# An antibody interface on a bacterial glutaredoxin

A protein surface that mixes small hydrophobic side chains with arginines and glutamines poses a chemical problem: a binder must cover the nonpolar parts without leaving buried polar groups unpaired. Here that surface belongs to Glutaredoxin.1 from Actinomycetota, and the binder is an antibody Fv. Every structure and outcome comes from computer prediction, with nothing measured in a laboratory.

Target: MVASEVVVYWRPGCPYCWRLRRALRQRRLPTREVNIWTDPDAAAVVRSIADGNETVPTVVVGDVAMVNPTPAQVIGAVRQQAPQLLAQVASTRWPWTFRGPKLRRR

Starting Fv: VH: QVQLVQSGAEVKKPGASVKVSCKASGYTFTNYAINWMRQAPGQGLEWMGWIDPKNGATTYADKFQGRVTFTLDTSISTAYMELSRLRSDDTAVYYCARIDLRLFLPALDKWGQGTLVTVSS VL: DVVMTQSPLSLPVTLGQPASISCRSSQSLLDDDGDSWLHWYLQKPGQSPQLLIYLVSFREWGVPDRFSGSGSGTDFTLKISRVEAEDVGVYYCMQSLHSPYTFGQGTKLEIK

The two are predicted to dock like this:
């Protein structure tokens, strides 16, 4: 039994990192964000996950490591690996209006 | 411990109405939408719709629009499904189940035990 | 409505052997982010359905790792690497991207 946190490895100038970090903040998911350009040990962790590459964003939640995940994949991993972190996430009023035009059709 | 406990079996005549309850415990009721499904004997599952416990907003599958009503009593963490103008082909086990609204992952992660509604003359 | 088609509908399996269940949707289940909103449930005899796998490949808590899910868009697969007696029941896929939510017809897994 291991307490888990969400670790988001990122670098400056990474558009996918910015999009993921913004999406997770909007959902109020607590994360630890680690800049791999200023932390060589963190860069080594990413290389161990991404087949020797420093591909970011890379997210670790407990036993799950994800290269360039979507927000839904991160939340799914959190539900599986660290469900206690969901207590801080705010509920939505209207799931259909939250997902855009496809969901609004019915 | 998370539970959804439904009311007992019902026998109804065609033309009547039935109201099934679903009492939630062990979690924050307002974080999860309550969905209703049914399963005719020996058949598959059919989604009927859902209700948002924060504001009572509902979505009904078109097939049931006009005959089904979902309501809540948030003071006792209970959802209700009422189906009117019953027909013999409404004979089914009716289930409530929840979807976590925080995650926007509409998977039905906890189900009630089911309520058999039998419609016969 | 999105039609979910499972294959096979009846799946007799010898204990300890692998099993595979196909689910195909009549419309793409991909959202704008590239996630497919496909879930798997097991209904054991005499019980209500239980969630096995959500969002294609995530195992629900308490589900053994012999269960795995894969696929994207319209074609999805549930695999059981080694069938055990407790795996008997009816398996349903379900999509939750399009309203109304729809289920496959079910696949009845039985031990030979």
């Amino acid at each position: 039994m291991v307490a888990s946190e969400v670790v988001v490895y990122w670098r400056p100038g990474c558009p996918y990192c910015w999009r993921l970090r913004r999406a997770l903040r909007q959902r109020r998911l607590p994360t630890r964000e680690v800049n791999i350009w200023t932390d060589p040990d963190a860069a080594a962790v990413v290389r161990s996950i991404a087949d020797g590459n420093e591909t970011v964003p890379t997210v670790v939640v407990g036993d799950v490591a994800m290269v360039n995940p979507t927000p839904a994949q991160v939340i799914g991993a959190v539900r599986q690996q660290a469900p206690q972190l969901l207590a801080q996430v705010a509920s939505t009023r209207w799931p259909w209006t939250f997902r855009g035009p496809k969901l609004r059709r019915r | 411990q998370v539970q959804l406990v439904q009311s007992g079996a019902e026998v109804k005549k065609p033309g009547a109405s039935v109201k099934v309850s679903c009492k939630a415990s062990g979690y924050t009721f307002t974080n999860y939408a309550i969905n209703w499904m049914r399963q005719a004997p020996g058949q598959g599952l059919e989604w009927m719709g859902w209700i948002d416990p924060k504001n009572g907003a509902t979505t009904y599958a078109d097939k049931f629009q006009g005959r089904v009503t979902f309501t809540l009593d948030t003071s006792i963490s209970t959802a209700y499904m009422e189906l009117s103008r019953l027909r013999s082909d409404d004979t089914a086990v009716y289930y409530c189940a929840r979807i976590d609204l925080r995650l926007f992952l509409p998977a039905l992660d906890k189900w009630g035990q089911g309520t058999l509604v039998t419609v016969s003359s | 409505d999105v039609v979910m088609t499972q294959s096979p509908l009846s799946l007799p399996v010898t204990l300890g052997q692998p099993a595979s269940i196909s689910c195909r949707s009549s419309q793409s289940l991909l959202d704008d982010d590239g996630d497919s909103w496909l879930h798997w449930y097991l209904q054991k005899p005499g019980q209500s359905p239980q969630l096995l796998i959500y969002l294609v490949s995530f195992r629900e808590w308490g589900v053994p790792d012999r269960f795995s899910g894969s696929g994207s868009g319209t074609d999805f697969t549930l695999k059981i690497s080694r069938v055990e007696a407790e795996d008997v029941g009816v398996y349903y896929c379900m999509q939750s991207l399009h309203s109304p939510y729809t289920f496959g017809q079910g696949t009845k897994l039985e031990i030979k």

Numbering runs sequentially along each chain. Antibody residues are marked heavy or light, and all others belong to the target. Each mutant is made from and compared with the parent, the best design so far.

## The heavy CDR3 and light framework

The first mutant changes heavy arginine 102 and heavy phenylalanine 104 to leucine. The arginine hydrogen-bonds to the backbone of target Leu86 and lies against Ser91, while the phenylalanine meets Phe98 and Arg99. The pair ranks far worse, and the complex cannot be modelled reliably. Losing either the hydrogen bond or the aromatic surface could be responsible.

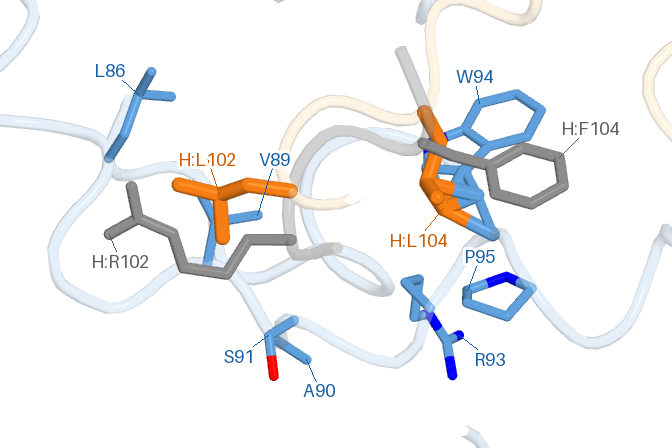
Leucines at heavy 102 and 104 near target Leu86, Ser91 and Trp94, with old side chains gray, new ones orange and target residues blue. Each close-up shows one of several predicted models, with close polar atoms joined by dashes; the description keeps to bonds found in a majority of the models.

Heavy proline 106 to serine comes with light tryptophan 61 to tyrosine, at positions lacking consistent target contact. The combination is predicted to be advantageous and becomes the parent. Neither new residue makes a lasting contact, but the Fv repositions, suggesting an indirect effect of one or both.

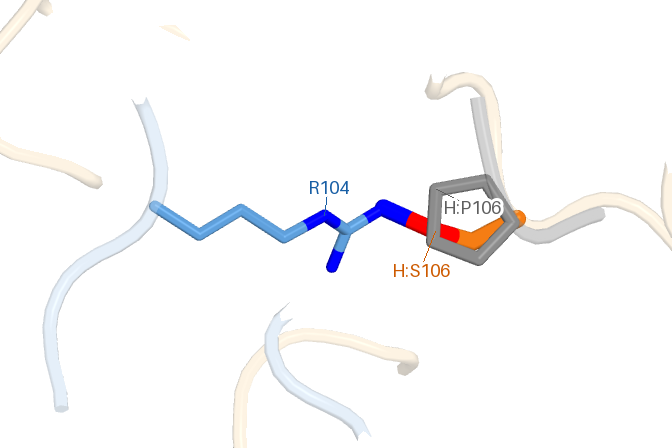
Heavy proline 106 to serine, with target Arg104.

## The light-chain loops

Light aspartate 35 to alanine is paired with light tyrosine 54 to glutamate. The aspartate hydrogen-bonds to target Thr70; the tyrosine bonds to the backbone of Gly76 and Gln80 and rests against Arg79. Predicted binding diminishes sharply, leaving no dependable placement. Removing hydrogen-bonding groups from two loops together probably costs too much.

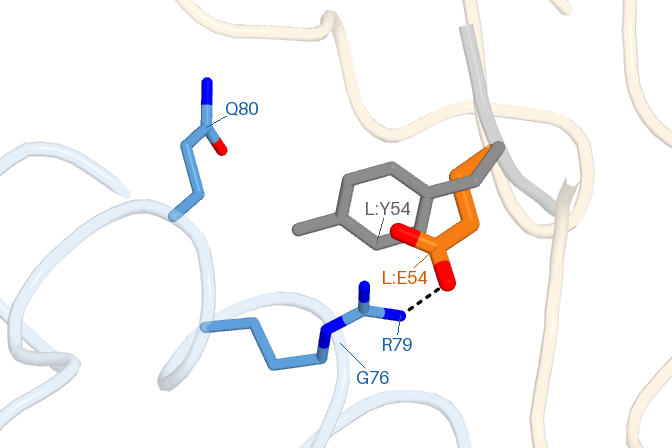
Light tyrosine 54 to glutamate, with target Gly76, Arg79 and Gln80.

Light serine 96 to aspartate adds a charge at a CDR3 position with no regular target partner. This mutant ranks worse. The aspartate finds no partner either, while the Fv shifts and heavy Phe104 trades target Thr92 for Pro95. These contacts do not clearly explain the loss.

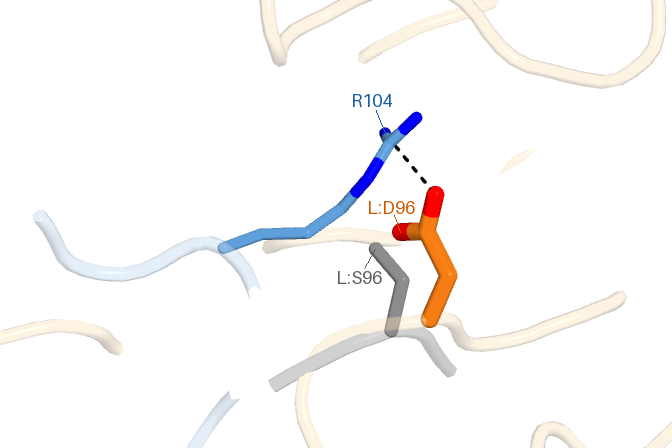
Light serine 96 to aspartate, with target Arg104.

Light phenylalanine 58 to proline removes a CDR2 ring lying across Gln73, Gly76 and Ala77 on a target helix. The modelled interaction gets stronger, and the proline is kept. It sits against Ala72, and in the shifted complex light Asp33 gains a salt bridge to Arg27 and contact with Ala23 and Pro71. Meanwhile heavy Arg102 loses its bond to Leu86, heavy Leu103 leaves Ile75, and heavy Asp109 loses its salt bridge to Arg79. The smaller, rigid residue may let the light chain seat better, outweighing those losses.

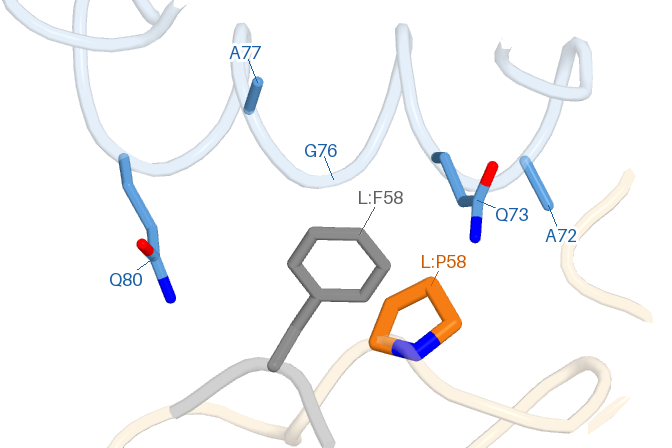
Light phenylalanine 58 to proline, with target Ala72, Gln73, Gly76 and Ala77.

Next, light tyrosine 54 to tryptophan accompanies light tyrosine 101 to isoleucine. In this parent, the former tyrosine touches and hydrogen-bonds to target Arg79, while the latter has no stable contact. The pair is predicted to boost binding, and both are carried forward. The tryptophan spans Ala72, Ile75, Gly76 and Arg79, the isoleucine stays unengaged, and light Asp35 takes over Pro71 from light Asp33. A broad indole plausibly suits the space that alanine and glycine leave on the helix, though its contribution is not isolated.

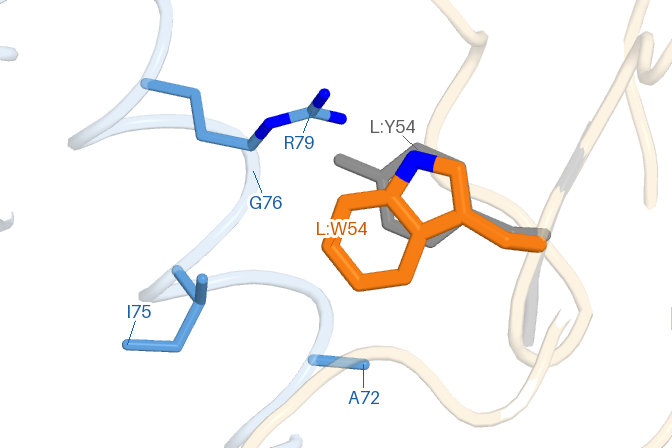
Light tyrosine 54 to tryptophan, with target Ala72, Ile75, Gly76 and Arg79.

## The heavy loops and light CDR1

Heavy isoleucine 51 to tryptophan is combined with heavy leucine 103 to asparagine. The isoleucine has no settled contact, and the leucine only grazes target Val89 and Trp94. Both are predicted to be tolerated, without displacing the parent. The Fv moves, but neither replacement engages the target, so these side chains probably contribute little.

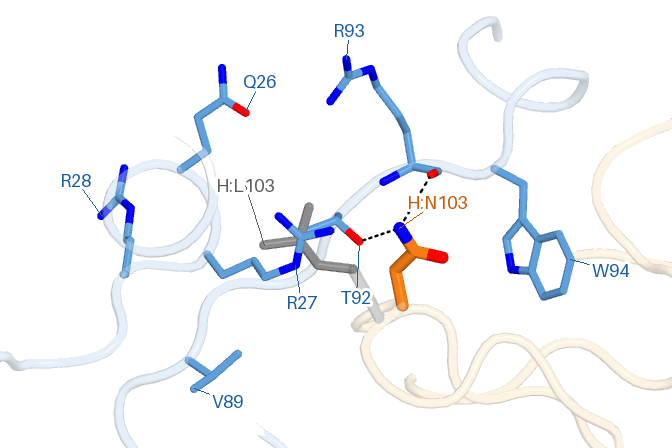
Heavy leucine 103 to asparagine, with target Arg27, Val89 and Trp94.

Light aspartate 33 to serine removes the carboxylate that pairs with target Arg27, from a residue also touching Ala23. The ranking hardly moves, and the parent stays. Serine merely brushes Arg19, Ala23, Arg27 and Pro71. The salt bridge appears dispensable, perhaps because pairing the charges barely repays their loss of water.

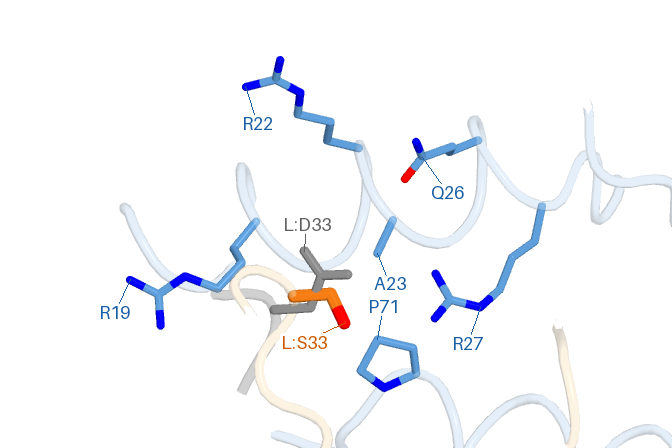
Light aspartate 33 to serine, with target Arg19, Ala23, Arg27 and Pro71.

Light aspartate 33 to valine alters the same partner of Ala23 and Arg27, alongside heavy aspartate 100 to phenylalanine at a position without persistent contact. This is predicted to be severely damaging, and no trustworthy complex emerges. Given the serine result, the missing salt bridge alone is an unlikely cause. Valine may suit the polar surroundings poorly, or phenylalanine may distort the heavy CDR3.

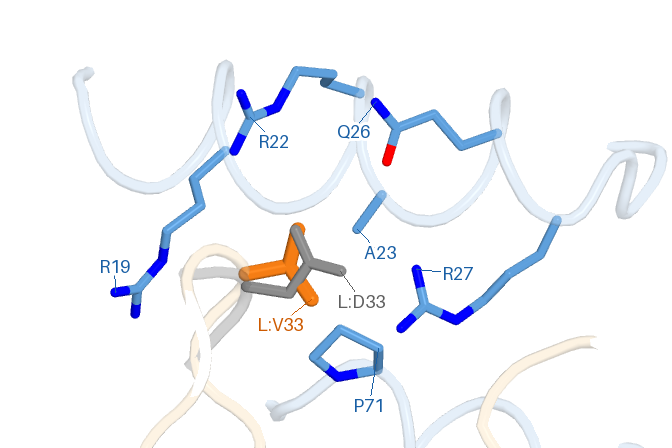
Light aspartate 33 to valine, overlaid on the parent's pose near target Ala23 and Arg27.

Heavy aspartate 52 to isoleucine joins heavy phenylalanine 104 to leucine. Only the phenylalanine has a regular partner, now target Arg27. Predicted binding is essentially unchanged, and neither is retained. The leucine reaches Ile75, the isoleucine skims Thr97, and heavy Trp50 picks up Trp94, so new packing may simply offset the old.

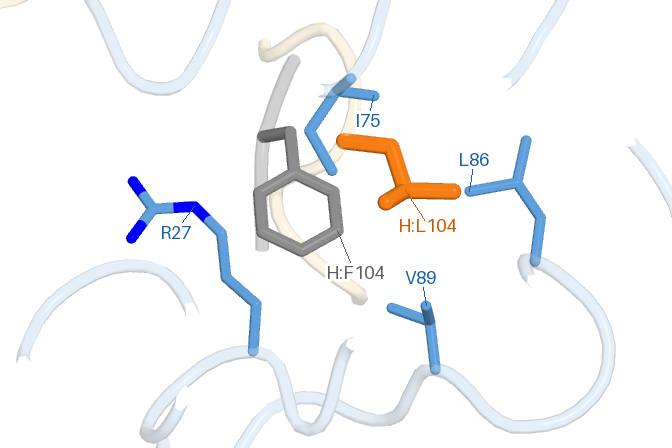
Heavy phenylalanine 104 to leucine, with target Arg27 and Ile75.

Light aspartate 35 to tryptophan replaces a residue that hydrogen-bonds to target Thr70 and the Ala72 backbone while nestling against Pro71 and Ala72. The modelled interaction gets much weaker. Tryptophan touches Ala23, Arg27, Pro71, Ala72 and Ile75 but makes neither bond. As the Fv shifts, light Asp32 gains a backbone hydrogen bond to Arg22, yet light Trp54 loses Ala72 and light Ser57 loses its bond to Gln73. Wider contact apparently cannot replace a precise polar fit.

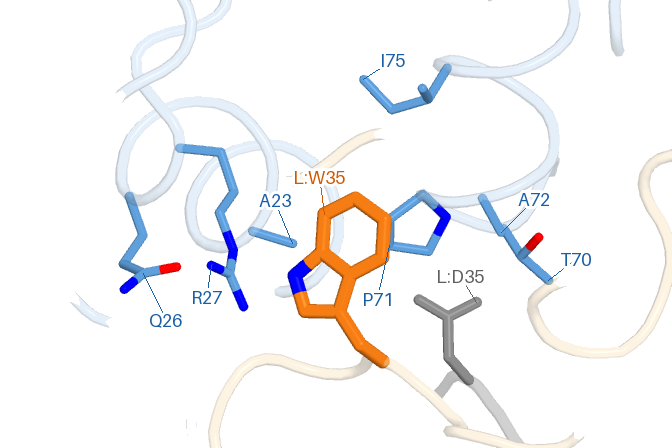
Light aspartate 35 to tryptophan, with target Arg27, Thr70, Pro71 and Ala72.

## Around the target's C-terminal stretch

Heavy lysine 54 to aspartate is tested with heavy serine 106 to isoleucine. The lysine has no sustained contact, and the serine lightly touches target Trp96. The mutant ranks far below the parent, with no reliable binding geometry. Such sparse contacts offer no explanation, although charge reversal or a changed loop shape might.

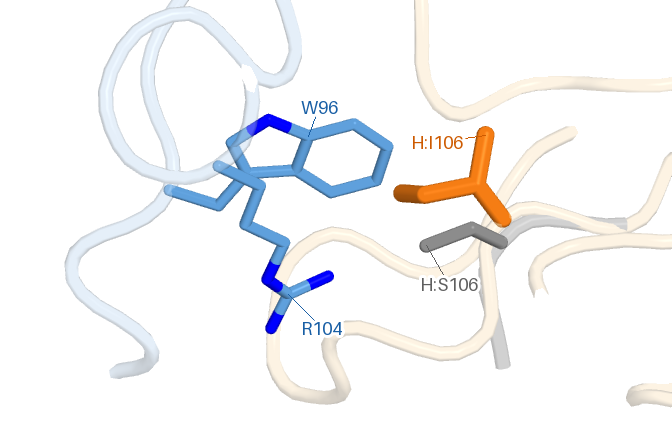
Heavy serine 106 to isoleucine, overlaid on the parent's pose near target Trp96 and Arg104.

Light serine 99 to tryptophan puts a large ring at a previously unengaged CDR3 position. It is predicted to be neutral and is not adopted. The ring meets target Trp96, Pro101 and Arg104, and heavy Trp50 gains Trp94 as the complex adjusts. This end of the target may be too flexible to reward extra packing.

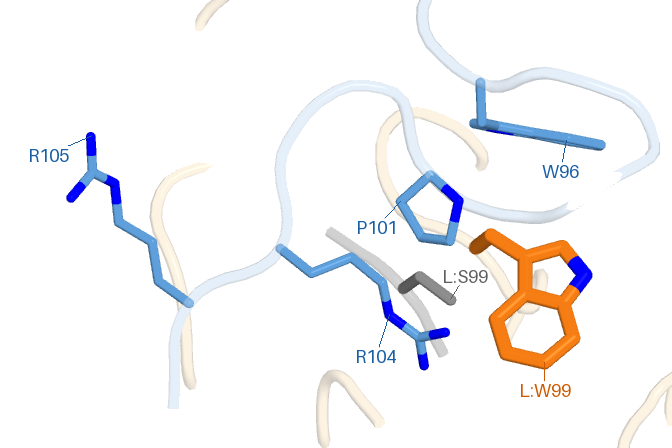
Light serine 99 to tryptophan, with target Trp96, Pro101 and Arg104.

Heavy arginine 102 to glutamine neutralizes a side chain that by now only skirts target Ala90 and Trp94. It ranks about level with the parent, which stands. In a shifted complex the glutamine just reaches Ser91, suggesting that this position is peripheral.

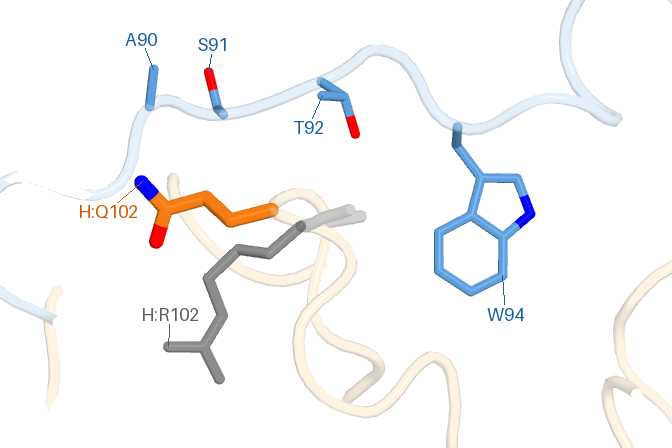
Heavy arginine 102 to glutamine, with target Ala90, Ser91 and Trp94.

## Along the helix from Pro71 to Arg79

Heavy phenylalanine 104 to histidine and heavy leucine 105 to isoleucine change residues resting on target Arg27 and Arg79, respectively. The pair is predicted to be tolerated but is not kept. Histidine settles against Val89, and isoleucine retains faint contact with Arg79. Neither original contact seems essential.

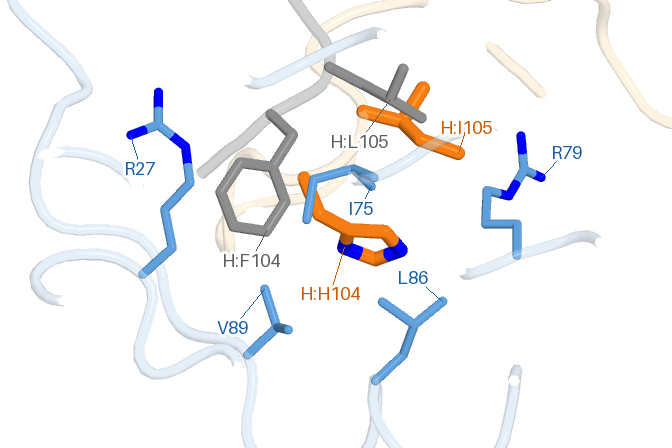
Heavy phenylalanine 104 to histidine and heavy leucine 105 to isoleucine, with target Arg27, Arg79 and Val89.

Light glutamate 60 to arginine reverses a framework charge that forms a salt bridge with target Arg79. This is predicted to diminish binding greatly, and the Fv's placement becomes uncertain. The likely cause is that an attraction gives way to repulsion between arginines.

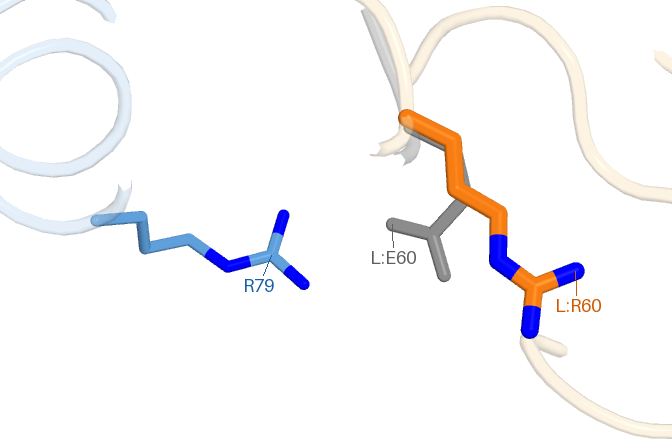
Light glutamate 60 to arginine, overlaid on the parent's pose beside target Arg79.

Light aspartate 35 to methionine puts a flexible, nonpolar chain in place of the hydrogen-bond partner of target Thr70 and the Ala72 backbone. The mutant ranks much worse. Methionine still touches Pro71 and Ala72, and heavy Trp50 gains Trp94 as the Fv moves, but both bonds disappear. Tryptophan loses them too, which points to the carboxylate's importance: it is well suited to the exposed backbone NH groups at the start of a helix.

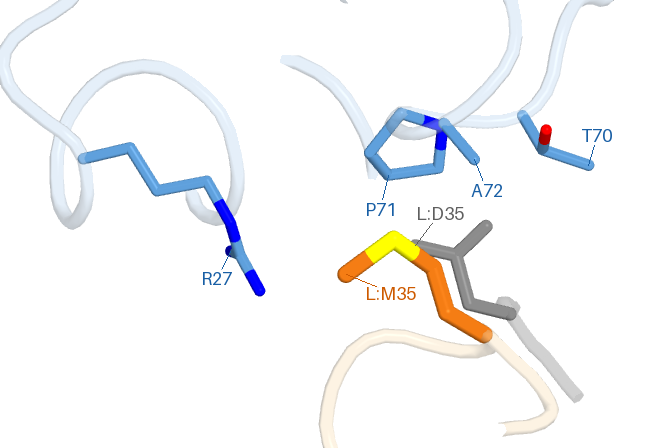
Light aspartate 35 to methionine, with target Thr70, Pro71 and Ala72.

## The interface as a whole

The best design carries heavy Ser106 with light Trp54, Pro58, Tyr61 and Ile101. It ranks far better than the starting Fv, and its interface is predicted with confidence.

Final Fv: VH: QVQLVQSGAEVKKPGASVKVSCKASGYTFTNYAINWMRQAPGQGLEWMGWIDPKNGATTYADKFQGRVTFTLDTSISTAYMELSRLRSDDTAVYYCARIDLRLFLSALDKWGQGTLVTVSS VL: DVVMTQSPLSLPVTLGQPASISCRSSQSLLDDDGDSWLHWYLQKPGQSPQLLIWLVSPREYGVPDRFSGSGSGTDFTLKISRVEAEDVGVYYCMQSLHSPITFGQGTKLEIK

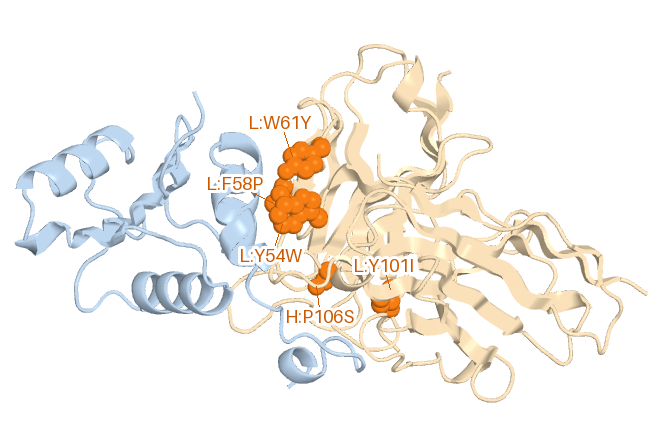
The final complex, with the target pale blue, the binder pale orange and substituted side chains as orange spheres.

The predictions favor a light-chain grip on the target from Thr70 to Arg79, with an acid at each end: light Asp35 for hydrogen bonds at the helix start and light Glu60 opposite Arg79. Between them they favor a compact proline at light 58 against Ala72 and, less certainly, a broad aromatic at light 54 over Gly76. Light Leu55 on Ala72, light Ser57 bonded to Gln73 and light Tyr61 on Arg79 complete that grip, while heavy Trp50 and heavy Ile99 meet Trp96.

In this arrangement, light 33 accepts serine and heavy 102 to 105 accept the replacements tried, while added packing on the target's tail brings no predicted gain. The predictions argue against hydrophobic residues at light 35, a positive charge at light 60 and aspartate at light 96. Bulky nonpolar residues at heavy 100 and 106 also warrant caution, although that evidence comes only from paired substitutions.